Scientist: The target is the Bacterial Ig-like domain-containing protein from Elusimicrobiota bacterium.

Target sequence: MPKILEREQFNATQLSVDYPQQGERVISPQYTLRLSAPEGAKNVEVSIDQGDWRCCRQADGHWWYDWSGYDNGEHEIVARIETQEGGKISSEPHEFFVQL

Starting binder sequence: SPSIEEIFRLLEEREYDAVRRLLEERFREAAGDEEALIELHQQVQAAMARPEPSGEDLKLLFEFHERVRDRYQRLRQ

A model of the two together, with the target as the first chain:
């Protein structure tokens, strides 16, 4: 029998907003987001409060975005990655609170 | 503040043992003090948001970010 090679695939469960945690109360006037993405991801972007997509930077095995200038209250983050085929895969909305 | 500038300087000089000692001291001094923990968390976040932090900077700073946040959350229970 021929050997079946395992193919690497992207899916939404491998793309996550690690920090802030779901439901976390952010208490700093600036917060560095941390995201995890599948190995080989080309670009990781975030949209905060349904705003413009912003590129994250890759470091230390994770993806990061320095977020500031926000108001108190509820916020949501959606992450997305661009696959090698040019498609986009988005995370579920990730909700948390800011209380400065 | 003088302490945030010291953290920045030591990170620029890649003095990670010194940064760790400074942050450990500040964390110990803040024990049980909600406002001190908030201030320390803000300082760590500011250090992470510097231009061009290295992966080593982020690894160290994020460790303290987690520890300070966890202690703060426990105080609020």
């Amino acid at each position: 029998m021929p050997k079946i090679l395992e193919r690497e695939q992207f899916n939404a469960t491998q793309l996550s907003v690690d920090y802030p945690q779901q439901g976390e109360r952010v208490i700093s006037p600036q917060y560095t987001l941390r995201l995890s993405a599948p190995e080989g991801a080309k670009n990781v972007e975030v949209s905060i409060d349904q705003g413009d997509w912003r590129c994250c930077r890759q470091a230390d095995g994770h993806w990061w975005y320095d977020w500031s200038g926000y108001d108190n209250g509820e916020h949501e983050i959606v992450a997305r990655i661009e696959t090698q085929e040019g498609g986009k895969i988005s995370s579920e909305p990730h909700e948390f609170f800011v209380q400065l | 503040s003088p302490s945030i500038e010291e953290i920045f300087r030591l990170l620029e000089e890649r003095e990670y043992d010194a940064v760790r000692r400074l942050l450990e001291e500040r964390f110990r001094e803040a024990a049980g003090d909600e406002e001190a923990l908030i201030e320390l968390h803000q300082q760590v976040q500011a250090a992470m948001a510097r231009p061009e932090p290295s992966g080593e900077d982020l690894k160290l700073l994020f460790e303290f970010h987690e520890r300070v946040r966890d202690r703060y959350q426990r105080l609020r229970q």

Every effect we discuss is a score that a structure prediction model gives the interface, and no experiment has confirmed any of them. The first mutation is Leu58Asp, in helix 4 of the binder. What did Leu58 touch, and what does the change do?

Colleague: The parent sequence has no reliably predicted pose, so no contacts can be assigned to Leu58. The mutation is predicted to diminish binding. Asp58 has no trustworthy contacts either. Swapping a greasy side chain for a charged one may cost apolar contact, but the models can't confirm that. The parent sequence stays as it was.

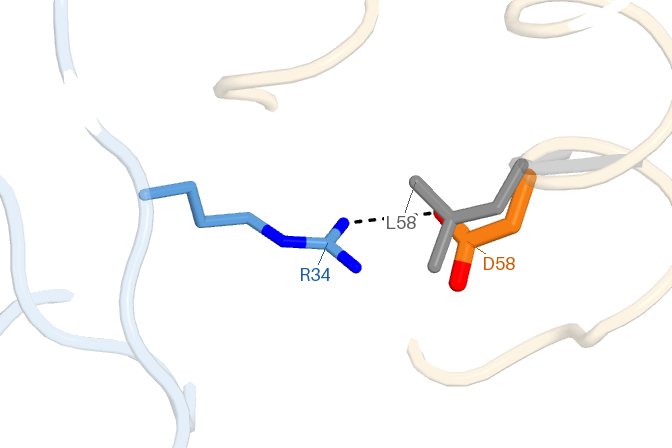
Close-up of Leu58Asp near target Arg34, with the old side chain in gray, the new one in orange and the target's residues in blue; the old binder is laid onto the new pose. Dashes in these pictures mark polar contacts in a single prediction; some don't hold up in repeat predictions, and the text doesn't count them.

Scientist: Next is Arg69Trp, further along helix 4.

Colleague: Arg69 can't be placed against the target with any certainty. This design, too, is predicted to diminish binding, and Trp69 is no better defined. The swap gives up a positive charge for a large, mostly apolar ring, so the lost charge may matter. The mutation is not kept.

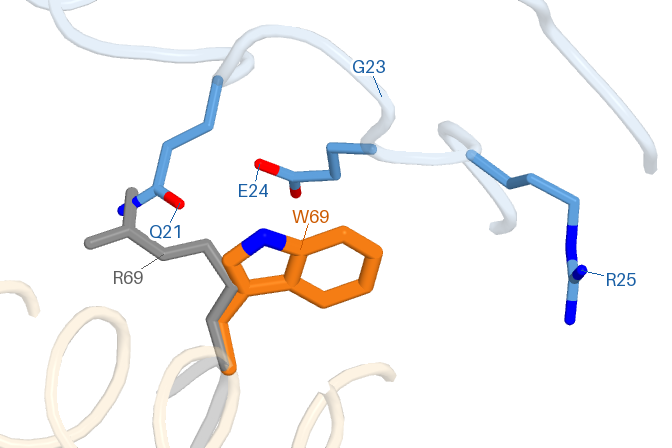
Close-up of Arg69Trp with target residues Gln21, Gly23, Glu24 and Arg25; the old binder is laid onto the new pose.

Scientist: And Gln73Met, one turn further along the same helix?

Colleague: Again, Gln73 has no dependable contacts to lose. Predicted binding stays about level. Met73 is just as unclear, so the contacts don't say why a polar and an apolar side chain come out alike. The parent sequence keeps Gln73.

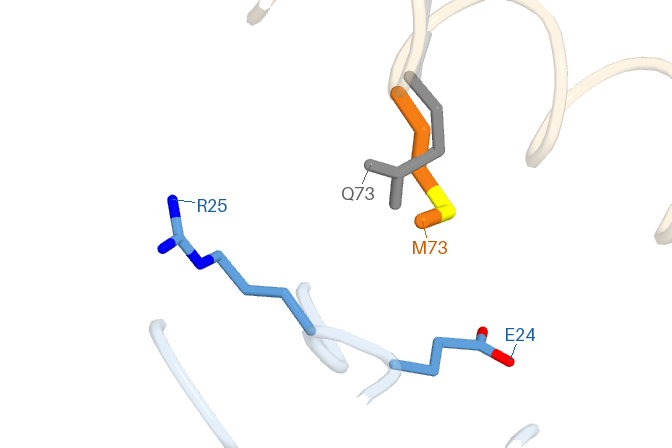
Close-up of Gln73Met with target residues Glu24 and Arg25.

Scientist: What about Glu66Ser, also in helix 4?

Colleague: Glu66 has no contacts that can be read with confidence. The mutation is predicted to leave binding essentially unchanged. Ser66 is equally unresolved. Removing the negative charge and shortening the side chain makes no clear difference here, and Glu66 remains.

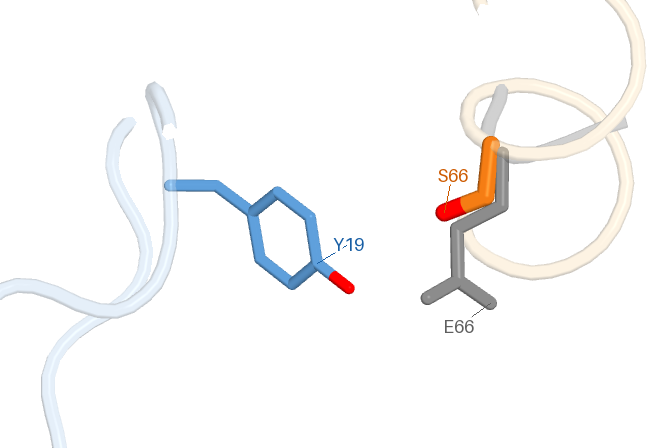
Close-up of Glu66Ser with target residue Tyr19.

Scientist: Now helix 3: Gln45Leu.

Colleague: Gln45 is another residue whose partners can't be named from so uncertain a pose. The design is predicted to diminish binding. No firm contacts appear for Leu45. One possibility is that the site wants a side chain able to hydrogen-bond, which leucine cannot do. Gln45 stays.

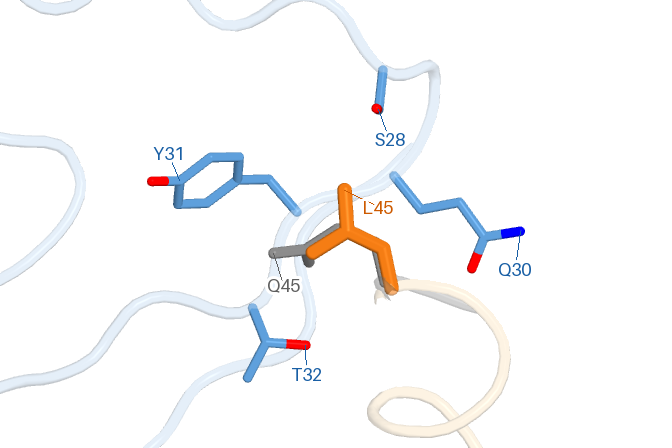
Close-up of Gln45Leu with target residues Ser28, Gln30, Tyr31 and Thr32.

Scientist: Back to position 66, this time with the charge reversed: Glu66Arg.

Colleague: The parent's Glu66 still has no assignable contacts. This mutation is predicted to boost binding, and it is carried forward. Arg66 now lies against the target's Tyr19. A long, positively charged side chain may suit this spot better than a negative one, since it can both reach an aromatic ring and interact with it favorably.

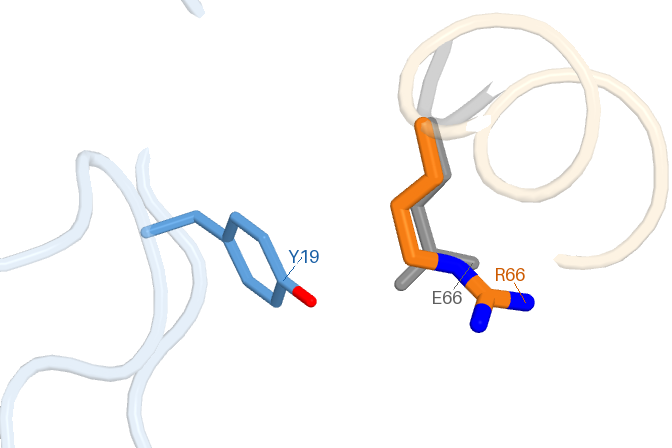
Close-up of Glu66Arg with target residue Tyr19.

Scientist: With Arg66 in place, what does Gln73Arg do?

Colleague: In the new parent sequence, Gln73 makes only a glancing contact with the target's Glu24. Replacing it is predicted to boost binding. Arg73 hydrogen-bonds to the target's Gln21, and its greater length probably helps it find a polar partner. Arg73 joins the parent sequence.

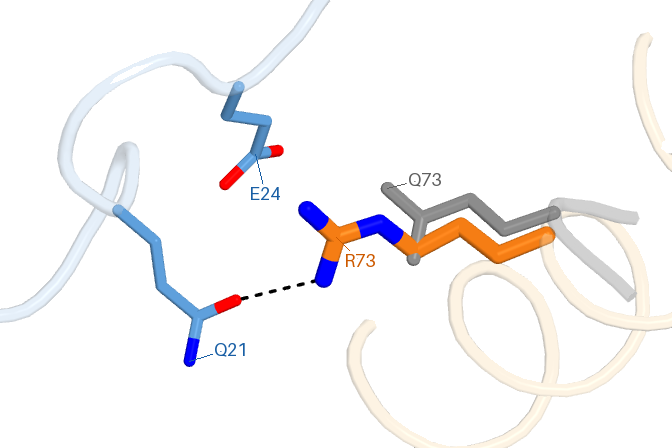
Close-up of Gln73Arg with target residues Gln21 and Glu24.

Scientist: Then Phe62Glu, in the middle of helix 4.

Colleague: Phe62 sits against the target's Tyr19, Arg34 and Trp64. The mutation is predicted to diminish binding severely, and the pose is no longer dependable, so Glu62 has no contacts to report. A charged side chain is a poor substitute for an aromatic ring beside Tyr19 and Trp64, and the nearby Arg34 evidently doesn't make up for it. Phe62 stays.

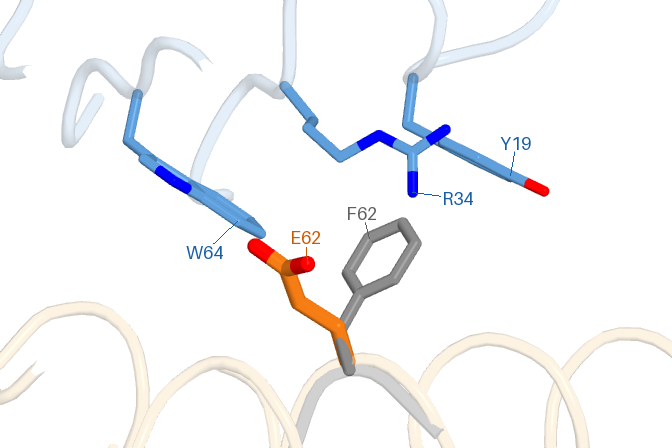
Close-up of Phe62Glu with target residues Tyr19, Arg34 and Trp64; the variant is laid onto the earlier design's pose.

Scientist: In helix 3, how does His41Glu fare?

Colleague: His41 rests on the target's Ile27 and hydrogen-bonds to its Ser28. Even so, its replacement is predicted to boost binding and is carried forward. Glu41 itself only grazes Ile27, Ser28 and Tyr31. Elsewhere, Arg66 gains a salt bridge with the target's Glu24 and a hydrogen bond to its Tyr31, while Arg69 hydrogen-bonds to the backbone of Arg25. Against that, Gln42, Gln45 and Pro53 of the binder each lose a contact. The gain may therefore come from the rearranged arginines more than from Glu41's own touch.

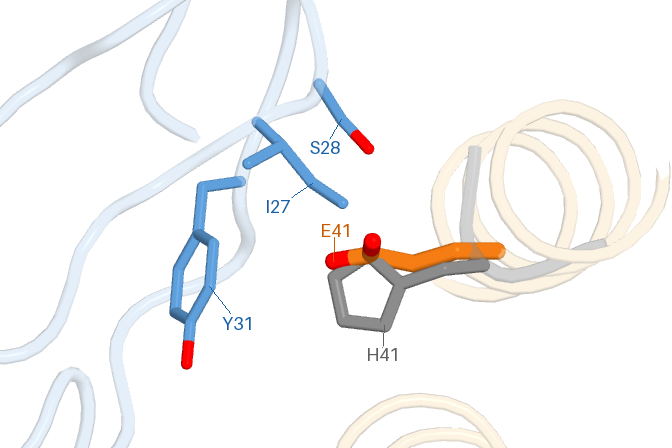
Close-up of His41Glu with target residues Ile27, Ser28 and Tyr31.

Scientist: Does position 41 need that charge? Take Glu41Ser.

Colleague: Glu41 has just those light contacts with Ile27, Ser28 and Tyr31. Yet the serine design is predicted to diminish binding sharply, and its pose is too uncertain to give Ser41 any contacts. Serine is small and neutral, so it loses both the reach and the charge of glutamate. Glu41 remains.

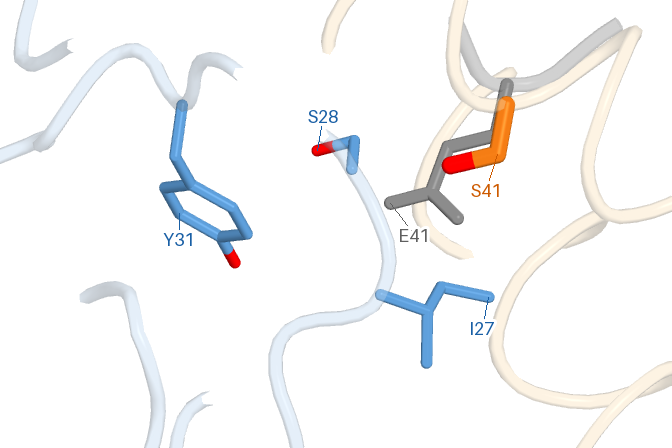
Close-up of Glu41Ser with target residues Ile27, Ser28 and Tyr31.

Scientist: And a greasy side chain there, Glu41Leu, with Ile27 so close?

Colleague: It starts from the same light contacts. This one is also predicted to diminish binding by a wide margin, and Leu41 can't be placed reliably. Leucine restores size but not charge, which suggests that bulk alone isn't enough. The parent sequence is unchanged.

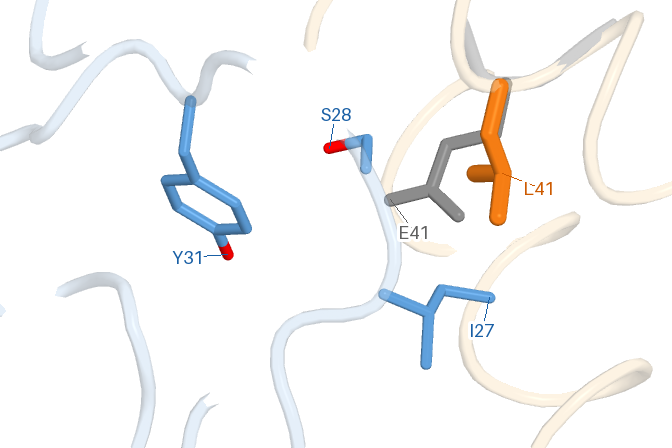
Close-up of Glu41Leu with target residues Ile27, Ser28 and Tyr31.

Scientist: Its neighbor is next: Gln42Thr.

Colleague: Gln42 lies on the target's Ser28 and Pro29. The mutation is predicted to boost binding, so Thr42 enters the parent sequence. Thr42 keeps the Pro29 contact and gives up Ser28. Around it, Gln45 reaches Gln30, His65 hydrogen-bonds to Tyr31 and Arg69 settles on Glu24, although Lys59 loses Asp60 and Arg66 loses its hydrogen bond to Tyr31. A smaller side chain may simply fit better beside the proline.

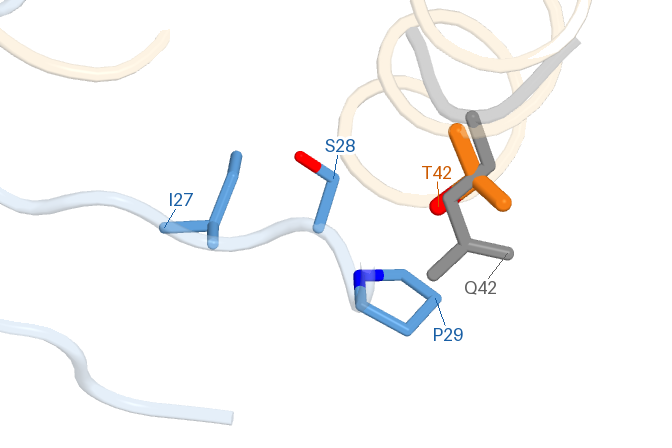
Close-up of Gln42Thr with target residues Ile27, Ser28 and Pro29.

Scientist: Further along helix 3, what of Met48His?

Colleague: Met48 packs against the target's Thr32 and Trp64. Changing it is predicted to diminish binding drastically, with no dependable pose left to show where His48 goes. Histidine is more polar than methionine, and probably a weaker apolar partner for Trp64. Met48 is retained.

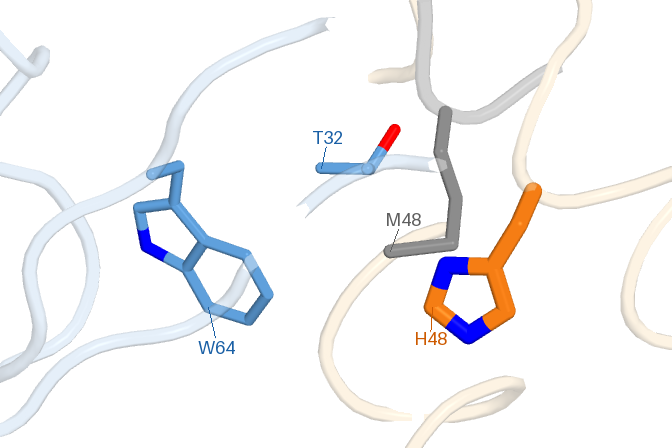
Close-up of Met48His with target residues Thr32 and Trp64.

Scientist: Position 73 again, now Arg73Tyr.

Colleague: Arg73 holds its hydrogen bond to Gln21. Even with that bond given up, the tyrosine design is predicted to boost binding, and it becomes the parent sequence. Tyr73 hydrogen-bonds to the backbone of the target's Arg25, and Arg66 regains its hydrogen bond to Tyr31. Tyrosine still offers a polar group, but without placing another positive charge near Arg25, which may be part of the benefit.

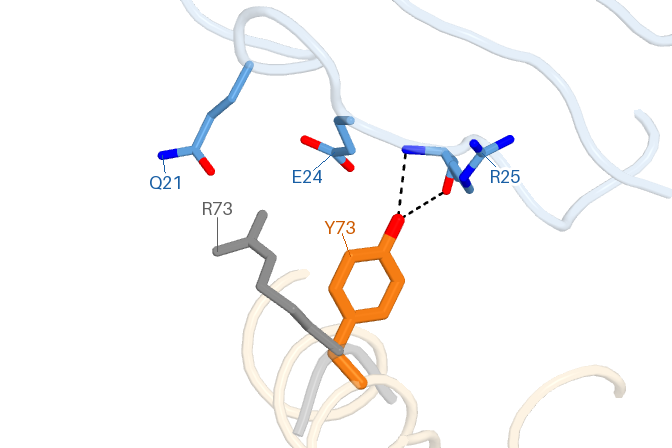
Close-up of Arg73Tyr with target residues Gln21, Glu24 and Arg25.

Scientist: Would glutamine do better at 42 in this new setting? That is Thr42Gln.

Colleague: Thr42 sits on Pro29. Putting glutamine back is predicted to diminish binding heavily, although Gln42 touches both Ser28 and Pro29. The losses lie elsewhere: Arg66 drops its hydrogen bond to Gln21, Arg69 leaves Glu24, and Tyr73 loses the backbone of Arg25. Arg69 turns to Ile27 and the backbone of Arg25, while the binder's Arg76 comes near Arg25, a pairing of like charges. The larger side chain may disturb how the helices settle. Thr42 stays.

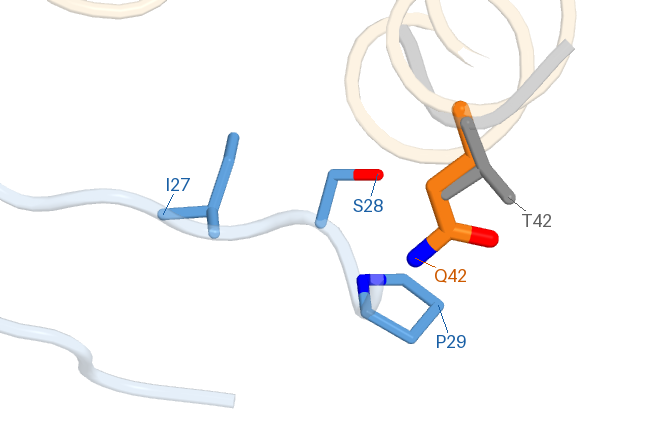
Close-up of Thr42Gln with target residues Ile27, Ser28 and Pro29.

Scientist: Back to 41, with a branched apolar residue: Glu41Ile.

Colleague: Glu41 now packs on Ile27. The mutation is predicted to diminish binding, even though Ile41 keeps that very contact. Arg66 loses both its salt bridge with Glu24 and its hydrogen bond to Tyr31, and His65 loses Tyr31 as well. Arg69 gains a hydrogen bond to Gln21, but Arg76 again approaches Arg25. Touching Ile27 is apparently not what makes glutamate useful. Glu41 holds its place.

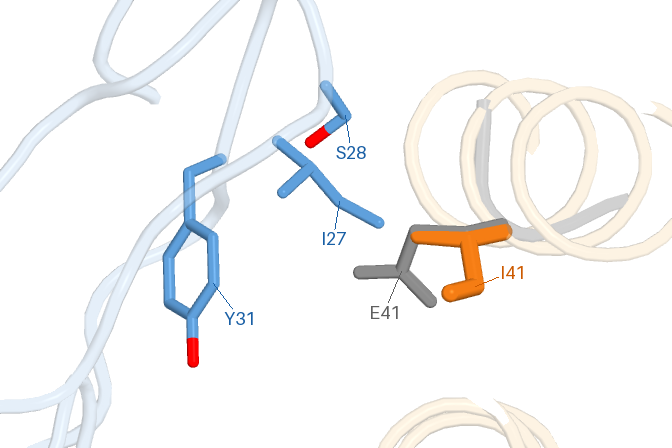
Close-up of Glu41Ile with target residues Ile27, Ser28 and Tyr31.

Scientist: And the opposite charge, Glu41Lys?

Colleague: The contact at stake is the same one, Glu41 on Ile27. Lysine is predicted to diminish binding very strongly, and Lys41 has no reliable position. Since lysine is long and charged too, the sign of the charge seems to matter. The parent sequence stands.

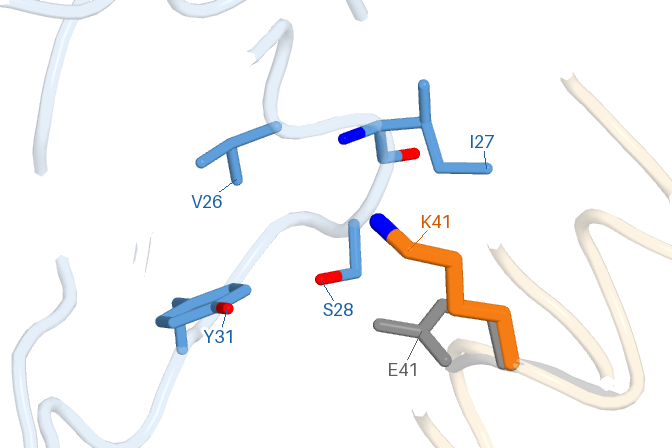
Close-up of Glu41Lys with target residues Val26, Ile27, Ser28 and Tyr31; the variant is laid onto the earlier design's pose.

Scientist: So which design comes out best overall?

Colleague: The one carrying His41Glu, Gln42Thr, Glu66Arg and Gln73Tyr. Together they are predicted to boost binding greatly over the starting sequence, and the model now gives a confident interface.

Final binder sequence: SPSIEEIFRLLEEREYDAVRRLLEERFREAAGDEEALIELETQVQAAMARPEPSGEDLKLLFEFHRRVRDRYYRLRQ

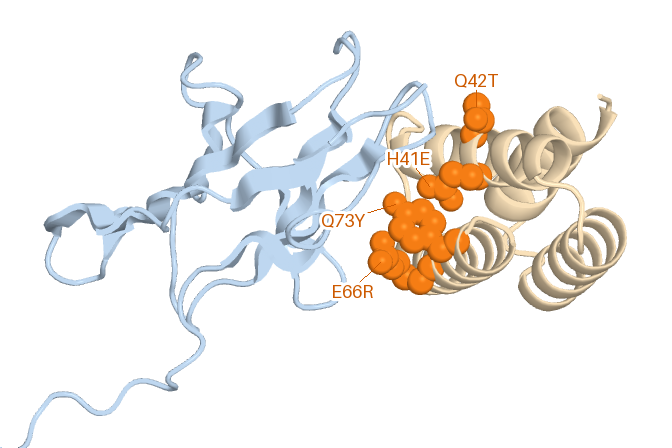
The whole final complex, with the target in pale blue, the binder in pale orange and the side chains that differ from the start as orange spheres.

Scientist: What does this target want from a binder, then?

Colleague: The predictions favor two helices doing different jobs. An apolar core of Met48, Leu58 and Phe62 covers the target's Trp64, with Phe62 also meeting Tyr19 and Arg34. Keep those side chains greasy: charge at 58 or 62, or histidine at 48, is disfavored.

Beside the core, the target's Glu24, Gln21 and Tyr31 favor long, positive or hydrogen-bonding partners. Arg66 serves all three, and Arg69 pairs with Glu24. At 73, tyrosine is favored over arginine, and arginine over glutamine. Gln45 hydrogen-bonds to the backbone of Thr32, and leucine there is disfavored. The tests at 45, 58 and 69 came before any pose was reliable, so those reasons are more tentative.

Along the target's Ile27 to Pro29 loop, the predictions favor compact Thr42 over glutamine in both comparisons. At 41 they favor glutamate over histidine, serine, leucine, isoleucine and lysine, so a negative charge looks important, though its direct contacts don't explain why. The broader caution is that a mutation can keep or add its own contact and still be predicted to weaken the interface, so the neighboring contacts need checking too.